# Variants of a nanobody against an anti-sigma factor antagonist

The target is an anti-sigma factor antagonist from Acidobacteriota, and the sequence used here may be just one domain of the protein. The site spans a proline-containing segment near its N-terminus, a β-strand bearing both charged and hydrophobic side chains, and one face of a helix.

Target sequence: MVFSDCLPPFQQQGGCVHLKIEKRATQGITILACHGRIMFGDEANLLRSVLRDVLTTNHKVVVDLADVNHLDSGGLGMLVGVRSTAKADGGDIKLSGLGQRLRDVLQITKLVTVFDVYDTEQQAVEAFGATSA

Starting nanobody (VHH) sequence: QLQLVESGGGLVQAGGSLRLSCTASGSALLYGWFRQGPGKEREFVASILGGGISAYYVDSVKGRFTISRDNAKNTLYLQMNSLKSEDTAVYYCAASNYVYSGEFEHWGKGTRVTVSS

Backbone model:
Amino acid sequence: MVFSDCLPPFQQQGGCVHLKIEKRATQGITILACHGRIMFGDEANLLRSVLRDVLTTNHKVVVDLADVNHLDSGGLGMLVGVRSTAKADGGDIKLSGLGQRLRDVLQITKLVTVFDVYDTEQQAVEAFGATSA
Amino acid sequence: QLQLVESGGGLVQAGGSLRLSCTASGSALLYGWFRQGPGKEREFVASILGGGISAYYVDSVKGRFTISRDNAKNTLYLQMNSLKSEDTAVYYCAASNYVYSGEFEHWGKGTRVTVSS
């Protein structure tokens, strides 16, 4: 009999990481739709690993945060760092779908001046120069 | 529909080596190898993100198995060294556009590996 809980990289001491990431692609732009939380530790490390992996082949990334209910300073710091790397390589990471609470945090911390933030995933995709049709 | 085709299975003596291949018809975010031994449930063996830099293994195969990917050929590999009789199983290639709790959307038909004592 086999216990089947979470697979690596989803395992952490005390259970699974609370983050799901879905990849989509359109017109050379990669969309990573996130669900759950992006907290310092295992969740932030997982998203960083996925972002680094995607950036080896695609320099234009949208991180959709519409279903992210918690994002702490560790998660934000990770996103700043990975975006800096993407910009150095001629790419970028754009954010979409932030709820009002997360928008307020970005404003108070002045991170709204660091990231390009959009209401919808499609708006972020269009901001990379993709056509809506 | 993403198609996955495994190959490379066979009979090998304990302590030996074998390399499995899986050709994919397209790209995915996450790839994995699973196996199902006689009378057992299907179990996770290894996974790798589609860019090829982050790999993960079940403890029982760490140091013996290596997962890798050739992106140009859309081919996933499992190098199996120091094989043991408990590694006898049908090995399945899997792929997903999701990274969460280990669910995979697409599966191959499997390739049989038999490790003789």

Nothing here is measured in a lab: the structures are predicted, and each outcome is computed from the modelled interface. Numbering is sequential along each chain and follows no antibody scheme.

In the starting design, the binder's third complementarity-determining region (CDR3) lies along the target strand from Lys20 to Lys23, with CDR1 also reaching Lys23. CDR2 meets the helix around target Asp53, while binder Phe34, Phe44 and Tyr56 cover the target stretch from Leu7 to Pro9. Each variant is built on the best design so far, the incumbent, and compared with it.

## p.Ala28Tyr

The p.Ala28Tyr variant ranks about level with the starting design, which remains the incumbent. Binder Ala28, in CDR1, only grazes target Lys23, and tyrosine does no more despite its size. The position appears to lie at the rim of the interface, where an aromatic ring finds little to cover.

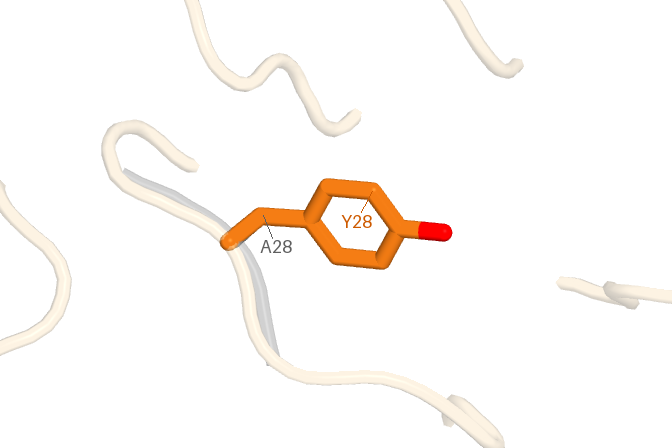
The p.Ala28Tyr change, with the old side chain in gray and the new in orange; target residues, blue in the close-ups, are too distant to be drawn here. Each close-up shows one of several predicted models, with close polar atoms joined by dashes; some don't hold up in repeat predictions, and the text doesn't count them.

## p.Ile53Thr

With p.Ile53Thr, the design ranks far higher and becomes the incumbent. Binder Ile53, in CDR2, rests against Arg52 and Asp53 of the target helix. Threonine gives up the Arg52 contact but stays against target Asp53, and hydrogen-bonds to it through both backbone and side chain.

Both residues branch at the β-carbon, but only threonine offers a hydroxyl. The likely gain is that the target's carboxylate now has a polar partner where it previously faced hydrocarbon.

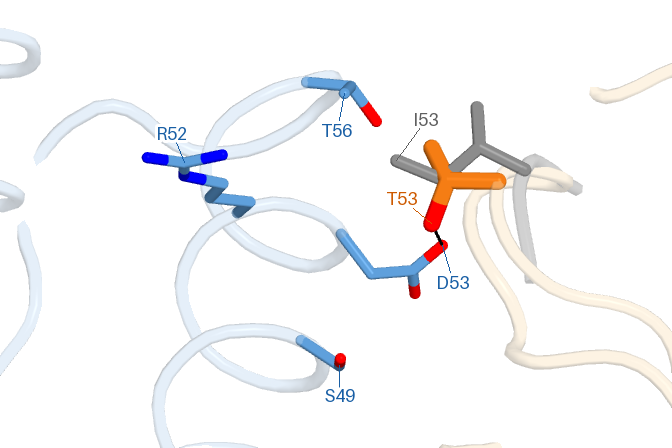
Binder p.Ile53Thr beside target Ser49, Arg52, Asp53 and Thr56.

## p.Tyr100Gly

The p.Tyr100Gly change ranks better and is carried forward. Binder Tyr100, in CDR3, lies against target Lys20, whereas glycine only brushes target Phe10, Leu19 and Lys20. The contacts alone do not explain why less packing helps. Possibly the ring crowds the loop against the target, or glycine allows a backbone shape better suited to the strand.

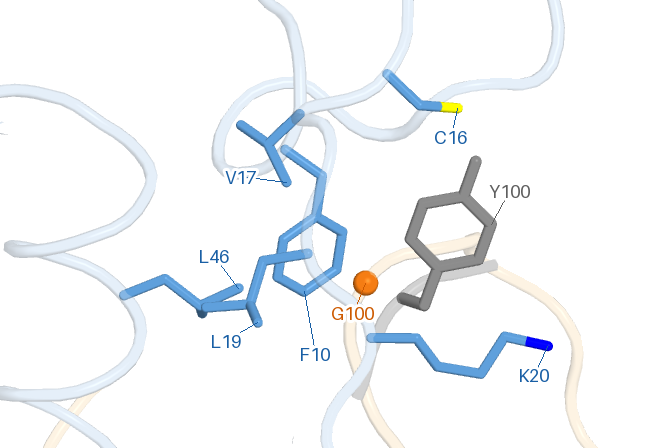
Binder p.Tyr100Gly with target Phe10, Cys16, Val17, Leu19, Lys20 and Leu46.

## p.Tyr98Phe

The ranking hardly moves with p.Tyr98Phe, and the incumbent keeps its tyrosine. Either ring at this CDR3 position lies against target Lys20 and Glu22, whose side chains offer hydrocarbon stems beneath their charged tips. Since phenylalanine lacks only the hydroxyl, that group seems dispensable in this incumbent.

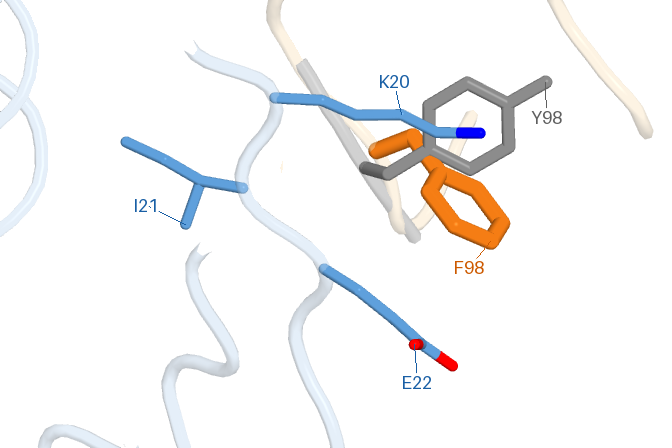
Binder p.Tyr98Phe alongside target Lys20, Ile21 and Glu22.

## p.Leu29Gln + p.Gly52Ser + p.Ser101Met

The combination p.Leu29Gln + p.Gly52Ser + p.Ser101Met ranks far lower and is dropped. In the incumbent, binder Leu29 nestles against target Ile21, Lys23 and Val50, the backbone of binder Gly52 hydrogen-bonds to target Asp53, and binder Ser101 just reaches target Cys16.

The variant cannot be placed reliably on the target, so its new contacts are unknown. Glutamine brings a polar amide to a largely hydrophobic patch, serine restricts a backbone that glycine leaves flexible, and methionine adds bulk to CDR3. Any of these could contribute, and this variant does not separate them.

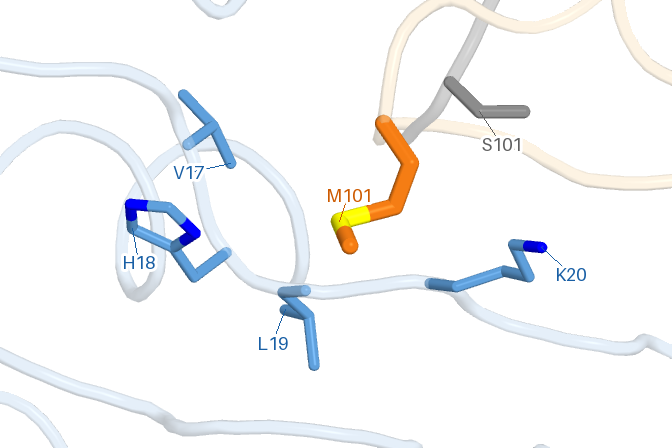
The binder's p.Ser101Met change with target Val17, His18, Leu19 and Lys20.

## p.Asn97Asp

The p.Asn97Asp variant ranks on a par with the incumbent and is not adopted. Binder Asn97 pairs its backbone with that of target Lys23, and aspartate preserves this hydrogen bond. A main-chain interaction can survive a swap between similarly shaped side chains, which probably explains the tolerance. The added negative charge brings no evident benefit, even near a lysine.

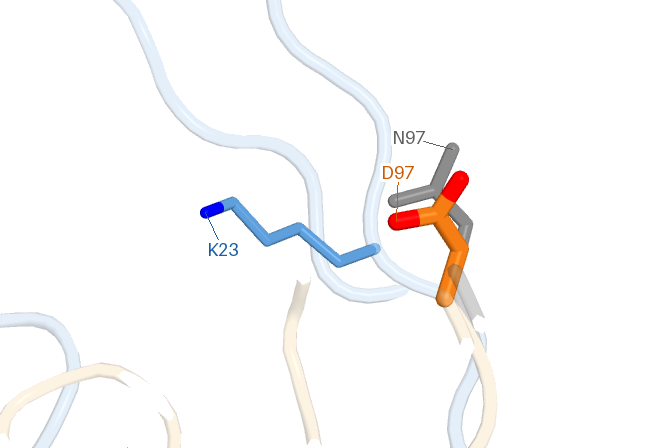
Binder p.Asn97Asp next to target Lys23.

## p.Ser101Asp

Introducing p.Ser101Asp leaves the rank about the same, so serine stays. Binder Ser101 has only a glancing contact with target Cys16, while aspartate leans on target Lys20 and forms a salt bridge with it. Such a pair can look more valuable than it is: here the attraction may merely repay the cost of drawing the charges partly out of water and ordering a flexible lysine.

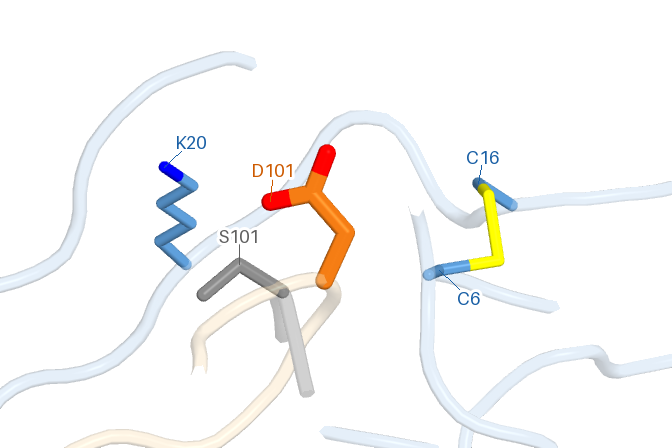
Binder p.Ser101Asp with target Cys6, Cys16 and Lys20.

## p.Ser27Arg + p.Gly51Lys + p.Gly100Asp

Together, p.Ser27Arg + p.Gly51Lys + p.Gly100Asp rank far worse, and none is kept. Binder Ser27 skims target Lys23, whereas arginine finds no consistent partner. Binder Lys51 retains glycine's backbone hydrogen bond to target Asp53, lies against that residue and hydrogen-bonds to target Thr57. Binder Asp100 presses on target Lys20, which glycine scarcely reaches.

The added contacts do not account for the fall. A cost for restoring a side chain at binder position 100 would fit the earlier preference for glycine over tyrosine, but no single change can be blamed from this variant.

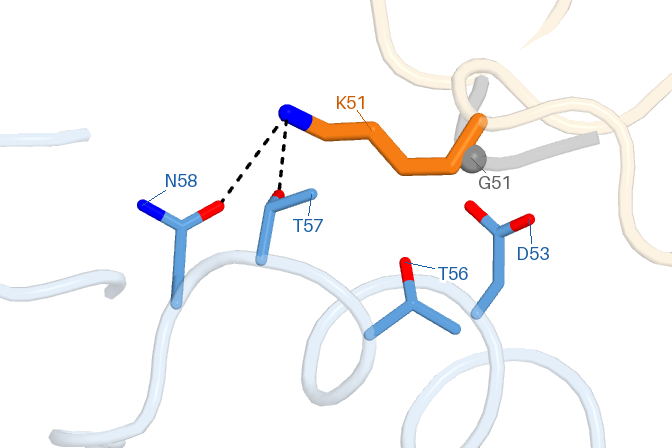
The binder's p.Gly51Lys change with target Asp53, Thr56, Thr57 and Asn58.

## p.Gly52His

The p.Gly52His variant ranks far lower, leaving the incumbent in place. Histidine keeps the backbone hydrogen bond that binder Gly52 makes to target Asp53, but nearby binder Gly50 loses its own bond to that residue. Elsewhere, binder Tyr98 gains a hydrogen bond to target Glu22 and binder Ser101 settles against target Lys20, evidently without compensating.

The glycine-rich turn of CDR2 gathers its backbone around the target's aspartate. Glycine can adopt angles that other residues disfavor, so a side chain at position 52 plausibly distorts this arrangement.

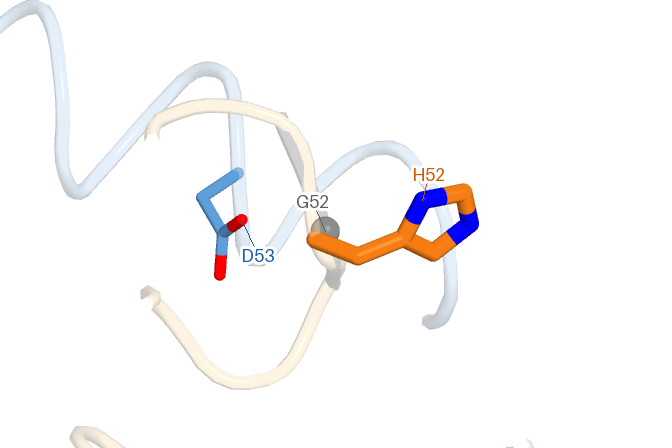
Binder p.Gly52His beside target Asp53.

## p.Thr53Gly

With p.Thr53Gly, the design ranks far worse, and threonine is retained. Binder Thr53 sits against target Asp53 and hydrogen-bonds to it through backbone and hydroxyl, whereas glycine is left with only a faint contact. A new hydrogen bond from binder Tyr98 to target Glu22 does not make up the difference.

Threonine thus ranks far above both a larger, nonpolar residue and one with no side chain. This suggests that its advantage comes from its own hydrogen bonding and shape, beyond simply removing isoleucine's bulk.

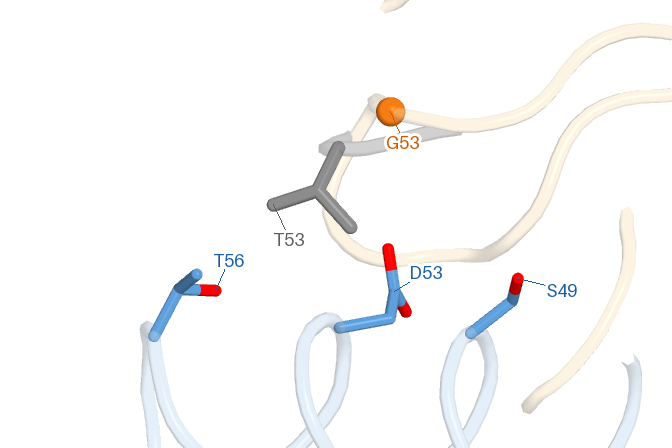
Binder p.Thr53Gly with target Ser49, Asp53 and Thr56.

## p.Gly51Lys

On its own, p.Gly51Lys ranks about even with the incumbent and is not carried forward. The backbone hydrogen bond to target Asp53 survives, and the lysine lies along target Asp53 and Thr57. Binder Arg42, Val99 and Trp107 also pick up contacts with target Phe3, Val50 and Met1, respectively, to no clear advantage.

Binder position 51 therefore accepts a long side chain. The large drop in the earlier variant containing this lysine probably traces to p.Ser27Arg, p.Gly100Asp or an interaction among the changes.

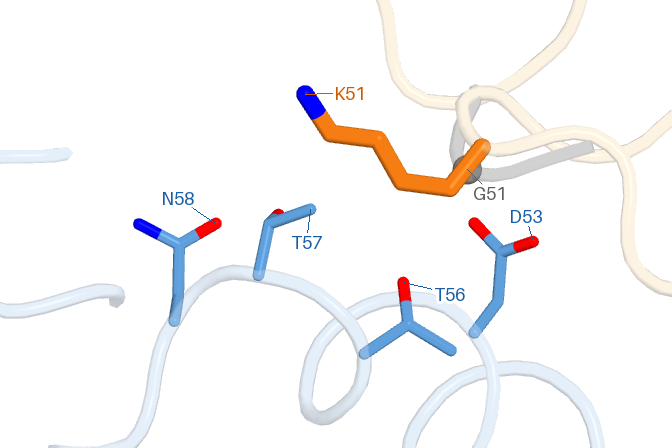
Binder p.Gly51Lys alongside target Asp53, Thr56, Thr57 and Asn58.

## p.Leu29Asp

The p.Leu29Asp change ranks far lower and is set aside. Binder Leu29 bridges the target's strand and helix, touching Ile21, Lys23 and Val50. Aspartate stays against target Lys23 and hydrogen-bonds to its backbone, but leaves Ile21 and Val50. Backbone hydrogen bonds also disappear between binder Gly50 and target Asp53, and between binder Asn97 and target Lys23, although binder Val99 gains contact with target Val50.

A charge seems poorly suited to this hydrophobic junction, and the disturbance reaches both other CDRs. The earlier combination containing p.Leu29Gln fits this reading without proving it.

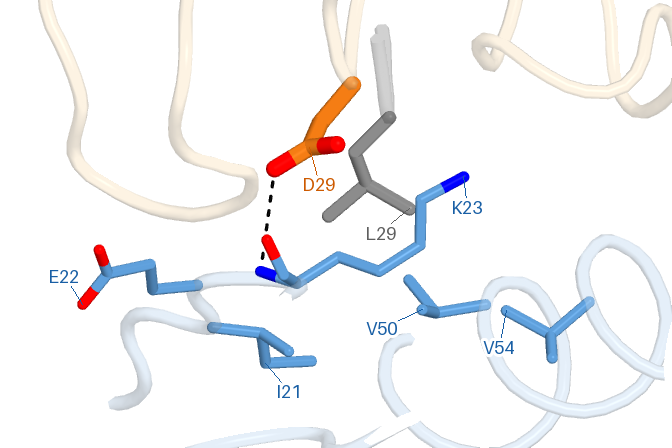
Binder p.Leu29Asp with target Ile21, Glu22, Lys23, Val50 and Val54.

## p.Tyr56Glu + p.Val99Ile + p.Phe104Trp

The variant carrying p.Tyr56Glu + p.Val99Ile + p.Phe104Trp ranks higher and takes over as the incumbent. Binder Tyr56 rests on target Pro9, while glutamate meets target Pro8 and Phe10. Binder Ile99 keeps valine's contacts with target Phe10 and Leu46 and its backbone pairing with target Ile21, though it no longer packs against Ile21. Binder Phe104 hardly reaches target Leu7, whereas tryptophan lies against target Gln12.

The binder also shifts on the target. Its Ser47 now hydrogen-bonds to the backbone of target Phe10, and its Leu49 packs against the same residue. Binder Tyr98 loses its contact with target Lys20 and gains a hydrogen bond to target Glu22. Closer engagement of target Phe10 and Gln12 may explain the improvement, but the credit belongs to the changes as a set.

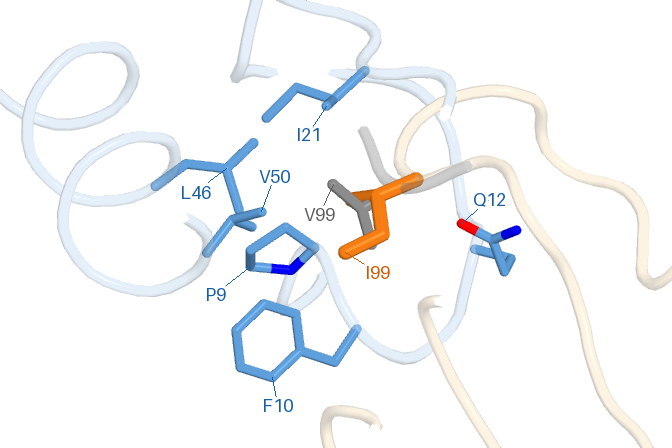
The binder's p.Val99Ile change with target Pro9, Phe10, Gln12, Ile21, Leu46 and Val50.

## p.Glu56Ile

The rank is essentially unchanged by p.Glu56Ile, so glutamate remains. Binder Glu56 touches target Pro8 and Phe10, and isoleucine keeps only the Phe10 contact. Because an acidic and a hydrophobic side chain fare alike, the incumbent's advantage is unlikely to depend on a negative charge here.

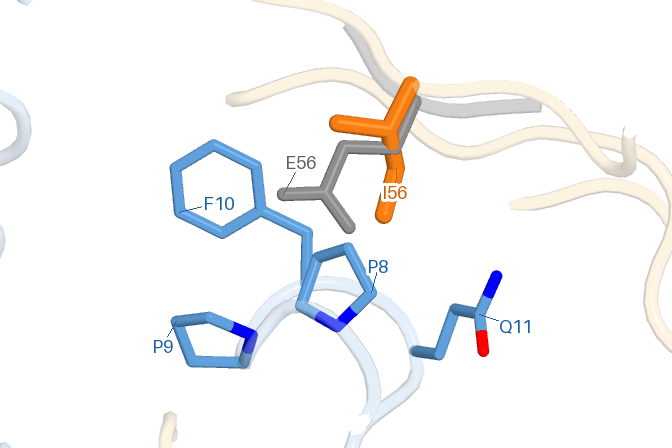
Binder p.Glu56Ile beside target Pro8, Pro9, Phe10 and Gln11.

## p.Gly102Gln

The p.Gly102Gln variant ranks much like the incumbent, which stands. Binder Gly102, in CDR3, makes a backbone-to-backbone hydrogen bond with target Gln12, while glutamine instead rests against target Gln13. The loss and gain may offset each other, or neither contact may matter much.

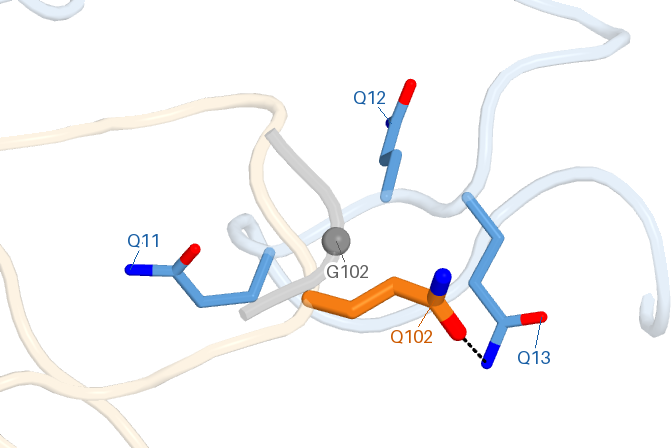
Binder p.Gly102Gln with target Gln11, Gln12 and Gln13.

## The overall best design

The best design carries p.Ile53Thr + p.Tyr56Glu + p.Val99Ile + p.Tyr100Gly + p.Phe104Trp. It ranks far better than the starting design, and its interface is predicted with confidence.

Final sequence: QLQLVESGGGLVQAGGSLRLSCTASGSALLYGWFRQGPGKEREFVASILGGGTSAEYVDSVKGRFTISRDNAKNTLYLQMNSLKSEDTAVYYCAASNYIGSGEWEHWGKGTRVTVSS

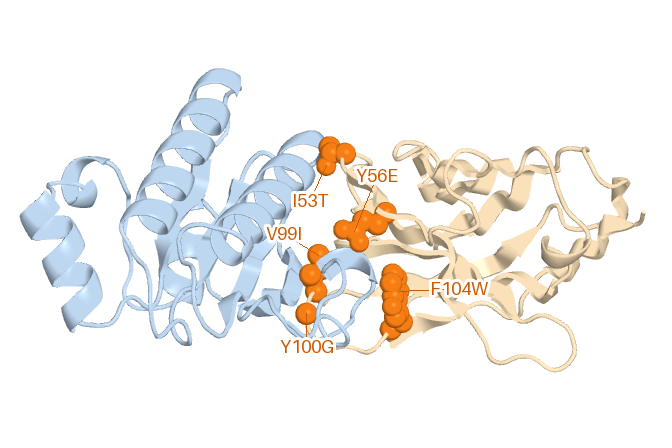
The whole final complex, with the target in pale blue, the binder in pale orange and the side chains that differ from the start as orange spheres.

## What this target wants from a binder

At the helix, the predictions favor surrounding target Asp53 with hydrogen bonds, supplied by the binder's backbone from Gly50 to Thr53 and by the threonine hydroxyl. Threonine is strongly preferred to isoleucine or glycine at binder position 53, as is glycine to histidine at 52. Position 51 tolerates lysine.

At the strand, they favor backbone pairing of binder residues 97 and 99 with target Lys23 and Ile21, supported by a hydrophobic leucine at binder position 29. Aspartate at 29 is one to avoid, and glycine is preferred to a bulky tyrosine at 100. A branched aliphatic residue at binder position 99 reaches target Phe10 and Leu46.

Near the target's N-terminus, the best model surrounds Phe10 with binder residues including Leu30, Leu49 and Ile99, and holds target Gln12 with CDR3 hydrogen bonds and binder Trp104. The benefit of Glu56, Ile99 and Trp104 is established only for the group.

The substitutions tried singly at binder positions 28, 51, 56, 97, 98, 101 and 102 make little difference, even when they add a salt bridge. The predictions favor preserving the turn around target Asp53 and the hydrophobic junction of strand and helix over adding contacts at the edges.